The antibody covers a surface of the endoribonuclease YoeB, from the Terrabacteria group, where the first strand runs into an acidic helix, alongside a second strand and several loops. The binder is an Fv with a heavy and a light chain. Every verdict on binding here is drawn from a modelled complex, so structures and outcomes alike are computed rather than measured.

Target sequence: MKLVWHPDARDEYVGWQSGDRKVLKRINTLIRDIQRGDGGGIGKPELIEGDLSGWASRRITDEHRLVYRVTDSRGQIEILSCRHHYGDR

Starting Fv: VH: EVQLVESGAEVKKPGSSVKVSCKASGGSFNLVIISWVRQAPGQGLEWMGRIAPWKGTTRYAQKFQGRVTITADESTSTAYMELSSLRSEDTAVYYCARNSDDVFPYGMAYWGQGTTVTVSS VL: QSALTQPASVSGSLGQSVTISCTGTSSDVWNLNNLSWYQQHPGKAPNLMIYDSNRASGVSNRFSGSKSGNTASLTISGLQAEDEADYYCSSYTSSSGSVFGGGTKLTVL

The predicted pose of the binder on its target:
């Protein structure tokens, strides 16, 4: 599956490269698990309701979530966010 | 149907500022990315910047850094672009554009009608 | 100079095919990530035609996009009179902004 990034999510990911490397490693592990698609689902996968309906989340840390969507028709995993909790401003 | 309606044409003096509005209807404003693109007469498209209101983030083209401010008001589903220290070369049509809810990666799928800004003394 | 280079103009005859190129000329746009194509008729706002290698909703299958290395191509087959317009490519930059190519005027003969 092709990995596609929201531009702000890409900036967050690059920020982790120069910041907390444990967070970066966790994000990479979550993405790899999503790419496998075998249904095991680490990081407590949840479908998001409300304004982010159609998106899913996986837990990075207490403070941070990986927000993503799998688009089978285009063979893509779309990363919307990898910093903060959805709904925070 | 997603629609973007921009504010009306403006005539400005050099050194002043202009603020163009872009009201979005249809689709979700919560995940919207609003981009601003201008086109001087007879010239090509020039990307100015974008805002993602749900993340509270902005990005500006280096050429406009320091002169452009892009904001949004989620309660009215309206984005704004303010360009300061206007010069005659800022005479252009200013477009707002937004992503489709379904298009990923980011694309400018819907466009406003354009706002003509004329800078003359 | 734009970081994306397009020919200033191309032409083709009705019913034939034409290809418009878009070349990344700096490391800022190398690999042409998130490359899009826009059509603009005179006096009108641009229309999204291609994003990455996919057609936007409602776009004829006569339009297709491809890329190889630092060059992307928009191919229009079965040229029709209404295809006469300006065409722009756009890509993300390394600073997570966007840039447009200089545009290509397509003339249908």
């Amino acid at each position: 599956m092709k990995l596609v990034w929201h531009p702000d999510a890409r900036d967050e990911y690059v920020g982790w490269q120069s910041g907390d490397r444990k967070v970066l490693k966790r994000i990479n592990t979550l993405i790899r698990d999503i790419q496998r698609g075998d249904g095991g689902g680490i990081g407590k996968p949840e479908l998001i309701e409300g304004d982010l309906s159609g998106w899913a989340s996986r837990r990075i840390t207490d403070e941070h979530r990986l927000v993503y969507r799998v688009t089978d028709s285009r063979g893509q995993i779309e990363i919307l966010s990898c910093r903060h909790h959805y709904g925070d401003r | 149907e997603v629609q973007l309606v921009e504010s009306g044409a403006e005539v400005k003096k050099p050194g002043s500022s202009v603020k163009v509005s872009c009201k979005a209807s249809g689709g979700s404003f919560n995940l919207v990315i609003i981009s601003w693109v201008r086109q001087a007469p007879g010239q090509g498209l020039e990307w100015m910047g974008r805002i993602a209101p749900w993340k509270g983030t902005t990005r500006y083209a280096q050429k406009f850094q320091g002169r452009v401010t892009i904001t949004a008001d989620e309660s009215t589903s309206t984005a704004y672009m303010e360009l300061s220290s206007l010069r005659s070369e800022d005479t252009a049509v200013y477009y707002c554009a937004r992503n489709s809810d379904d298009v990923f990666p980011y694309g400018m799928a819907y466009w406003g009608q354009g706002t003509t800004v004329t800078v003359s003394s | 100079q734009s970081a994306l280079t397009q020919p200033a103009s191309v032409s083709g005859s009705l019913g034939q095919s034409v290809t418009i190129s878009c070349t990344g000329t700096s490391s800022d746009v190398w690999n042409l990530n998130n490359l899009s194509w826009y059509q603009q008729h005179p006096g009108k706002a641009p229309n999204l035609m291609i994003y990455d290698s996919n057609r936007a909703s409602g776009v004829s299958n006569r339009f297709s996009g491809s890329k190889s290395g630092n060059t992307a191509s928009l191919t229009i087959s079965g040229l029709q009179a209404e295809d006469e317009a300006d065409y722009y490519c756009s890509s993300y930059t390394s600073s997570s902004g966007s840039v447009f190519g200089g545009g290509t005027k397509l003339t249908v003969l």

Numbering is sequential along each chain and follows no antibody scheme. Binder residues are marked heavy or light, and unmarked residues belong to YoeB. Each candidate is compared with the parent sequence, meaning the best design up to that point.

In the starting model, heavy F104 in CDR-H3 rests against V4, W5, H6, W55 and E78. Heavy R50, heavy K55 and heavy R59 in CDR-H2 form salt bridges with D8, E12 and D11, respectively.

Heavy N30→R, in CDR-H1, is predicted to be neutral. The asparagine lies against the loop residue D51, and arginine keeps that contact while adding a salt bridge to it. It also brings a positive charge near R89, and heavy L31 loses touch with W55. These costs may cancel the new attraction. The parent sequence stays as it is.

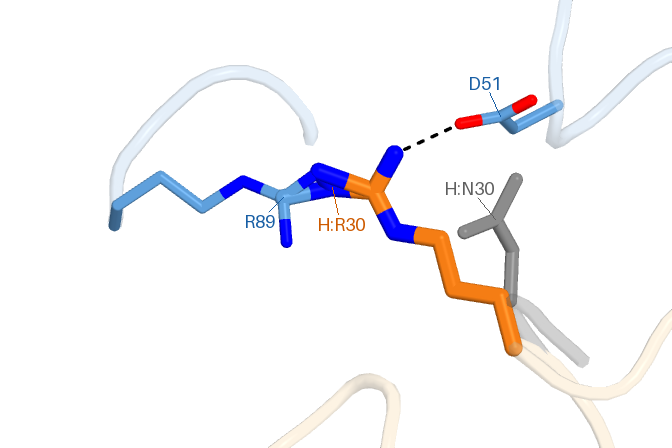
Heavy N30→R beside D51 and R89, with the old side chain in gray, the new one in orange and target residues in blue. In every panel, a dashed line is a polar contact in that particular model; the discussion ignores those that don't recur across predictions.

Heavy N30→Y comes out ahead in the prediction. Where asparagine meets only D51, tyrosine lies against D51, L52 and R89. A broad, uncharged ring can cover a leucine and the flank of an arginine without charge repulsion, which plausibly accounts for the gain. This candidate becomes the parent sequence.

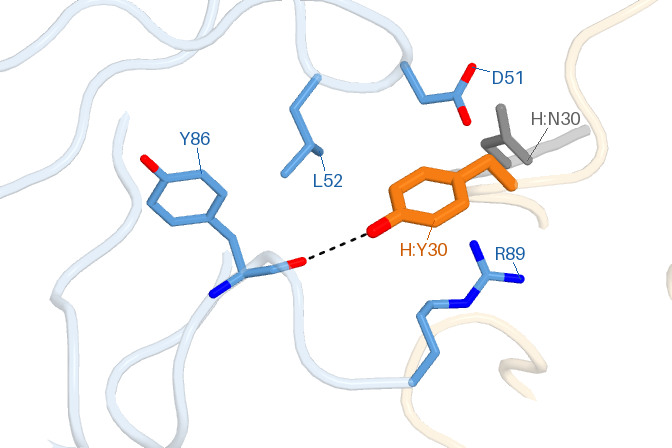
Heavy N30→Y with target residues D51, L52, Y86 and R89.

Heavy Y30→H is a predicted loss. Histidine still touches D51 but no longer reaches L52 or R89. Elsewhere, heavy P105 picks up H6 and P7 while heavy F104 lets go of W5. The smaller, more polar ring seems to cover too little of these loops, much like the asparagine, and tyrosine is kept.

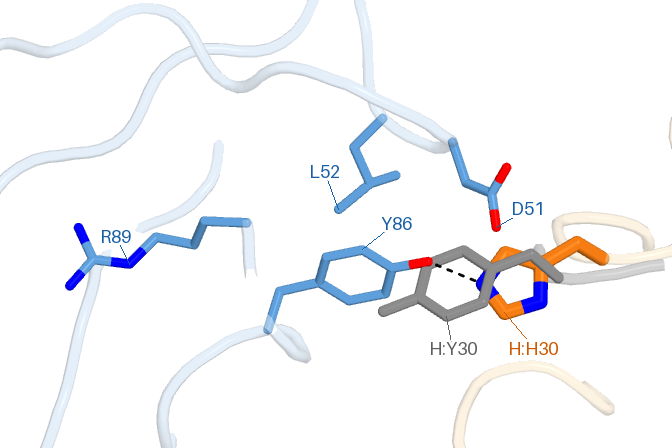
Heavy Y30→H with target residues D51, L52, Y86 and R89.

At the next position in CDR-H1, heavy L31→K is predicted to be strongly deleterious. Leucine sits against both L52 and L80, whereas lysine retains only L52. A new contact between heavy P105 and P7 does not compensate. The likely problem is a charged group placed beside two leucines, with no salt bridge to repay the cost of shedding water. The change is dropped.

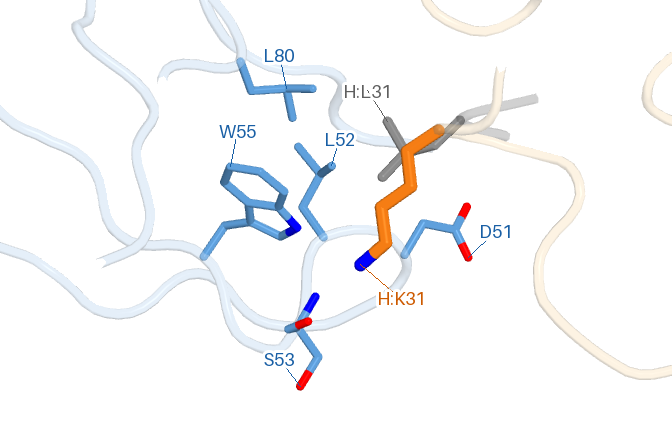
Heavy L31→K among target residues D51, L52, S53, W55 and L80.

Heavy A52→F, in CDR-H2, gives a predicted gain. Alanine only grazes D8, while phenylalanine spans H6, D8 and L80, apparently filling space that a methyl group leaves open. The neighbours adjust: heavy W54 gains S81 and Y86, and heavy P105 gains H6. Packing is lost between heavy Y30 and L52, heavy L31 and L80, and heavy T57 and D8. The parent sequence now carries both heavy Y30 and heavy F52.

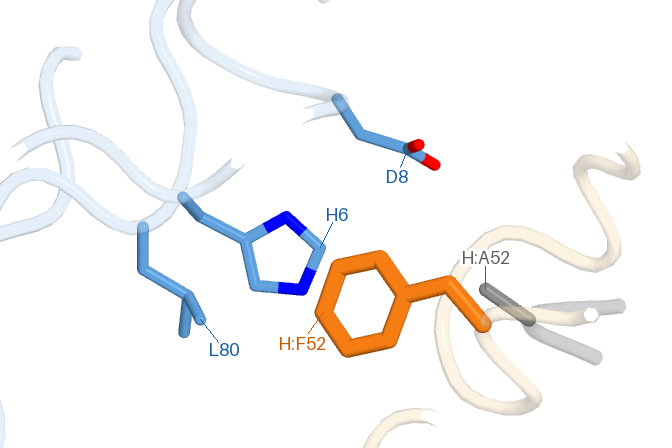
Heavy A52→F with target residues H6, D8 and L80.

With heavy K55→T, the candidate falls far behind in the prediction. This CDR-H2 lysine forms a salt bridge with E12 and hydrogen bonds to S81 and the backbone of R83. Threonine trades all of these for a hydrogen bond to D8, while heavy T57 loses its own bond to D8 and merely rests against it. A short, neutral side chain presumably cannot replace an amine that reaches out to link helix, strand and loop. Lysine stays.

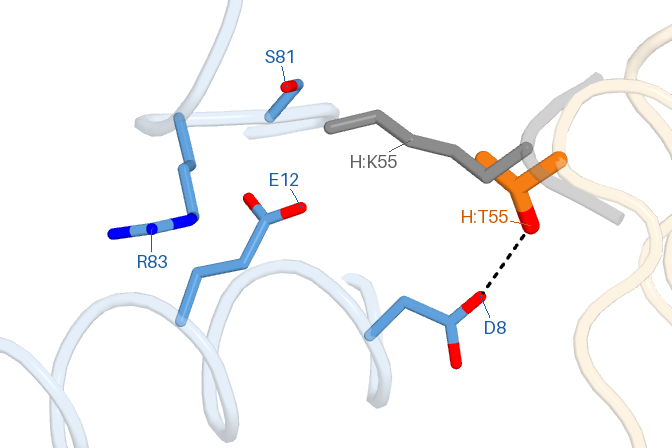
Heavy K55→T with target residues D8, E12, S81 and R83.

Light S95→T, in CDR-L3, is predicted to be harmless, with no benefit either. Neither serine nor threonine holds a consistent contact with YoeB, so the extra methyl group probably has nothing to act on. The change is not carried forward.

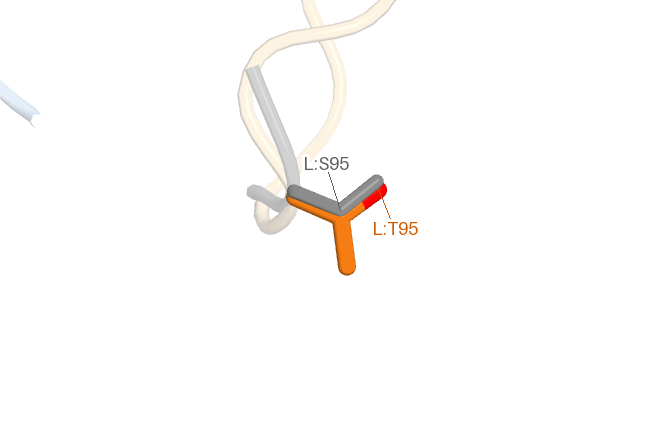
Light S95→T, with no target residue close enough to be drawn.

Heavy F52→Y is predicted to be harmful. The ring still meets H6 and D8 but gives up L80. Heavy I33 also parts from P7 and heavy P105 from H6, although heavy Y106 gains P7. The only chemical difference is a hydroxyl, which suggests that extra length or polarity at the ring's tip fits poorly here. The parent sequence keeps phenylalanine.

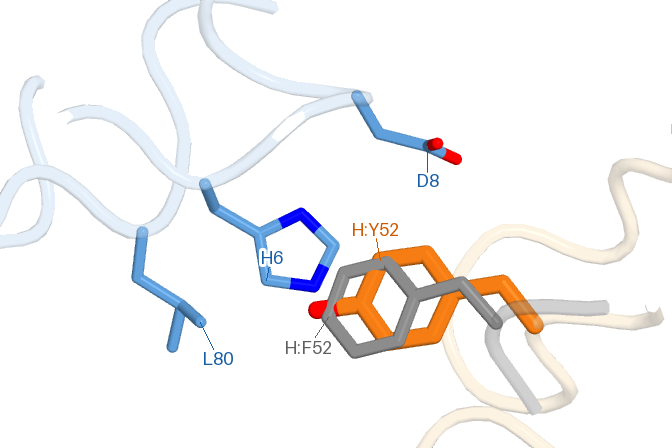
Heavy F52→Y with target residues H6, D8 and L80.

In CDR-H3, heavy F104→D comes out behind in the prediction. Phenylalanine covers a wide patch formed by V4, W5, H6, W55, E78 and L80. Aspartate makes no lasting contact, and the antibody shifts on the target. In the new arrangement heavy Y30 hydrogen-bonds to the backbone of D51, heavy L31 touches L80 and bonds to H6 through its own backbone, and heavy W54 leaves S81. A small acid is probably a poor match for a largely nonpolar patch that already includes a glutamate. The change is discarded.

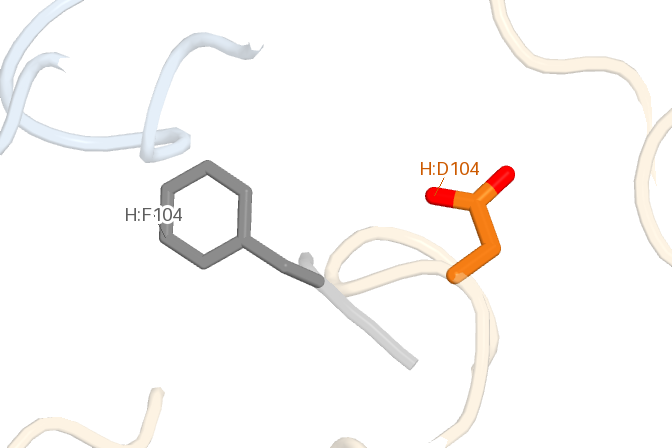
Heavy F104→D, with the old binder laid onto the new pose and no target residue close enough to be drawn.

Light S96→N leaves the prediction about level. Serine in this CDR-L3 position hydrogen-bonds to D11. Asparagine bonds to D11, R10 and the backbone of P7, and lies against P7 and D11, while heavy T57 regains its packing with D8. The richer network brings no clear advantage, perhaps because such polar groups bond about as well to water. Serine is retained.

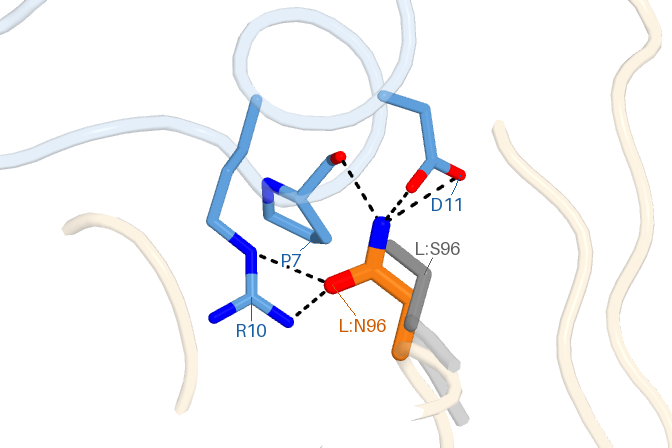
Light S96→N with target residues P7, R10 and D11.

Heavy F52→L produces a large predicted loss. Phenylalanine contacts H6, D8 and L80, but with leucine the antibody cannot be placed reliably on YoeB, so no new contacts can be read. Hydrophobicity alone appears insufficient, and a branched side chain may fit badly where a flat ring lies comfortably. The parent sequence is unchanged.

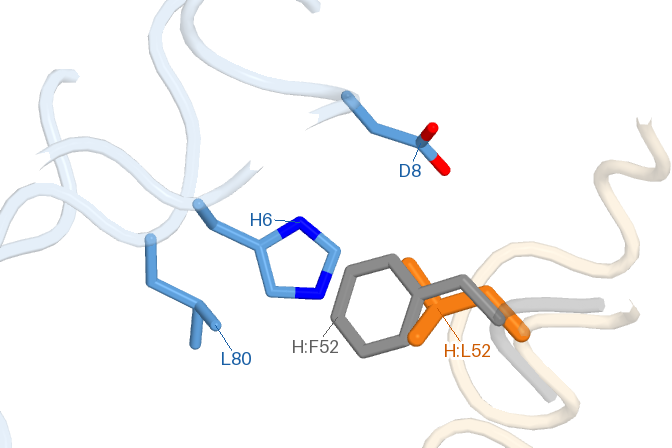
Heavy F52→L with target residues H6, D8 and L80.

Heavy P53→Q is predicted to be deleterious. Proline and glutamine each only brush R89, so the contacts do not explain the result. One possibility is that proline's restricted backbone helps hold CDR-H2 in shape between its aromatic neighbours. Proline remains.

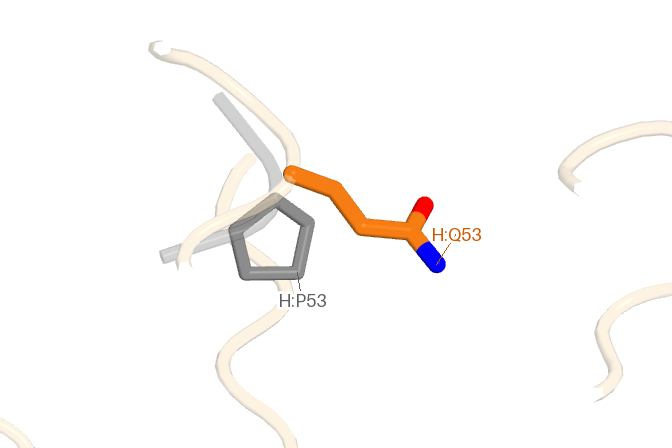
Heavy P53→Q, with no target residue close enough to be drawn.

Heavy R50→M is predicted to be very harmful. In the parent sequence, this CDR-H2 arginine leans on P7 and forms a salt bridge with D8. The methionine candidate yields no trustworthy model of the complex. Methionine is also long and flexible but has no charge, so the missing pairing with the acidic helix is the likeliest cause. Arginine is kept.

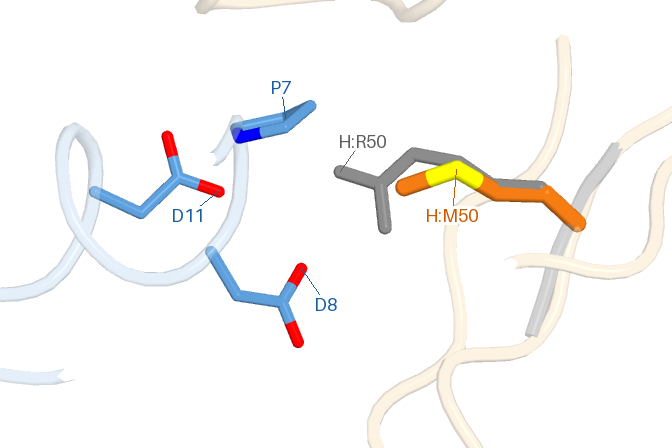
Heavy R50→M, with the variant laid onto the earlier design's pose beside target residues P7, D8 and D11.

Heavy Y106→F, in CDR-H3, makes no appreciable difference to the prediction. Neither ring engages YoeB consistently in these models, and the hydroxyl appears dispensable in this setting. The parent sequence retains tyrosine.

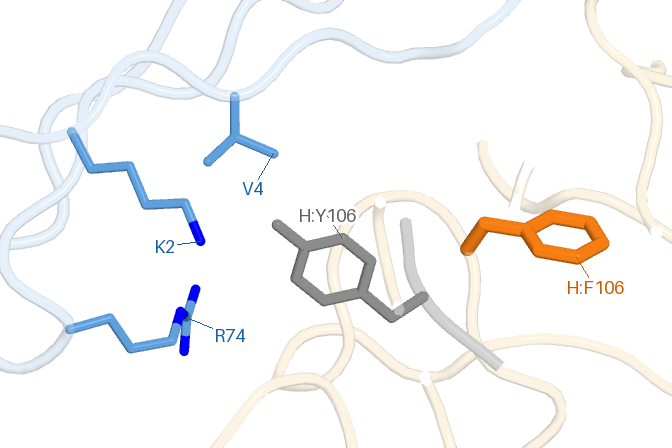
Heavy Y106→F with target residues K2, V4 and R74.

Heavy F52→H comes out roughly even in the prediction. Histidine gives up H6 and L80 but stays against D8 and adds a hydrogen bond to it. Heavy S28 now touches D51 and bonds to its backbone, and heavy F29 meets R89. Meanwhile heavy I33 loses H6 and P7, and heavy W54 loses L52. Taken with the alanine, tyrosine and leucine results, this suggests a preference for a flat ring no longer than phenylalanine, with histidine's polar bond offsetting its reduced packing. Phenylalanine stays in place.

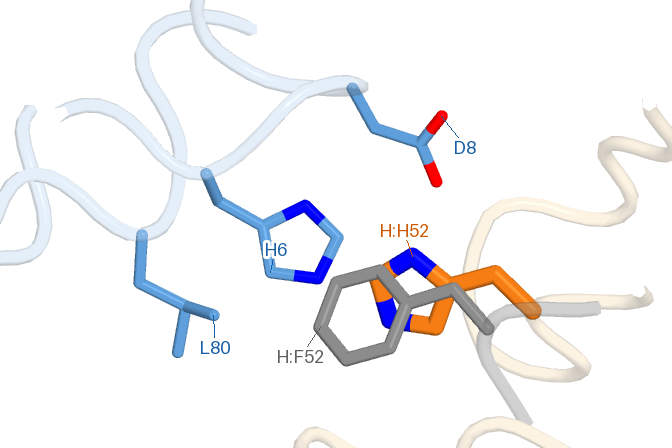
Heavy F52→H with target residues H6, D8 and L80.

Heavy W54→L, also in CDR-H2, is a predicted loss. Tryptophan spreads over L52, L80, S81, Y86 and R89, and its backbone hydrogen-bonds to R89. Leucine keeps only L52 and L80. It seems to satisfy the nonpolar part of this site while lacking the breadth to reach the rest, and it is not adopted.

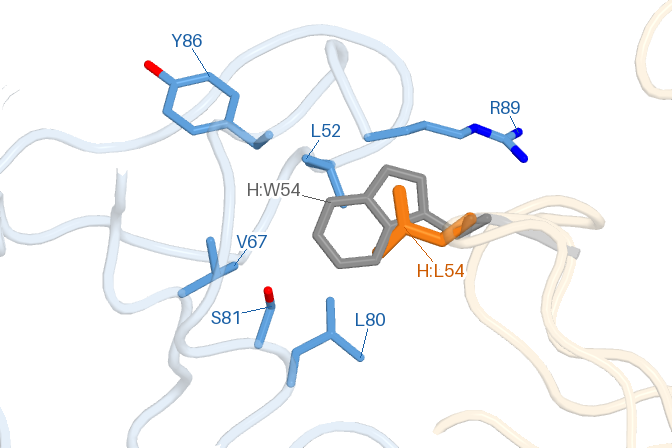
Heavy W54→L among target residues L52, V67, L80, S81, Y86 and R89.

Heavy P105→V, in CDR-H3, is predicted to be strongly beneficial. Proline touches V4, H6 and P7, yet valine has no persistent contact with the target. Elsewhere, heavy Y30 gains a hydrogen bond to the backbone of D51, and heavy L31 bonds to H6 through its backbone while exchanging L52 for L80. Heavy W54 loses L80 and S81. Removing proline may let the loop relax and the antibody settle differently. However, the same new contacts appear in the unfavorable heavy F104→D candidate, so they do not explain the gain by themselves. Valine joins the parent sequence.

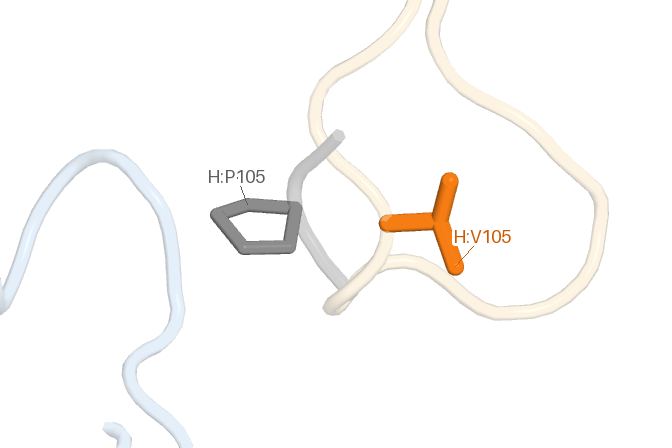
Heavy P105→V, with the old binder laid onto the new pose and no target residue close enough to be drawn.

The best design of the series combines heavy N30→Y, heavy A52→F and heavy P105→V with an unchanged light chain. It comes out far ahead of the start in the prediction, and its interface is modelled with confidence.

Final Fv: VH: EVQLVESGAEVKKPGSSVKVSCKASGGSFYLVIISWVRQAPGQGLEWMGRIFPWKGTTRYAQKFQGRVTITADESTSTAYMELSSLRSEDTAVYYCARNSDDVFVYGMAYWGQGTTVTVSS VL: QSALTQPASVSGSLGQSVTISCTGTSSDVWNLNNLSWYQQHPGKAPNLMIYDSNRASGVSNRFSGSKSGNTASLTISGLQAEDEADYYCSSYTSSSGSVFGGGTKLTVL

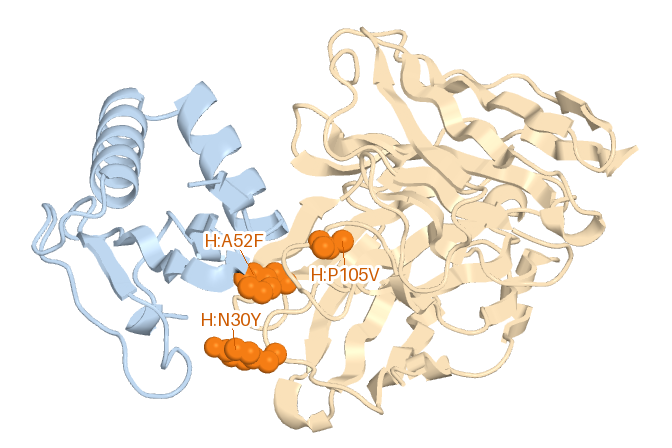
The whole final complex, with YoeB in pale blue, the antibody in pale orange and the side chains that differ from the start as orange spheres.

Against this face of YoeB, the predictions favor long, positively charged side chains opposite the acidic helix. In the final model heavy R50 pairs with D8 and D11, and heavy K55 pairs with E12 while bonding to S81 and the backbone of R83. Salt bridges from heavy R59 to D11, heavy D102 to R74 and the framework residue heavy E74 to R89 are also modelled, though no candidate tests them.

Beside those charges, the predictions favor aromatic rings sized to their sites. Heavy F104 covers the strand surface around V4, W5 and L80, while heavy W54 and heavy Y30 supply large rings at the loops around D51 and R89. Heavy position 52, next to D8, does best with phenylalanine or histidine. Leucine suits heavy position 31 near L80. Proline is preferred to glutamine at heavy position 53, whereas valine is much preferred to proline at heavy position 105, possibly through loop shape in both cases.

The predictions argue against neutralizing heavy R50 or heavy K55, placing charge at heavy positions 31 or 104, shrinking the side chains at heavy positions 30 or 54, and using alanine, leucine or tyrosine at heavy position 52. Conservative changes at light S95, light S96 and heavy Y106 are predicted to be neutral, and an added hydrogen bond or salt bridge does not by itself promise a predicted gain.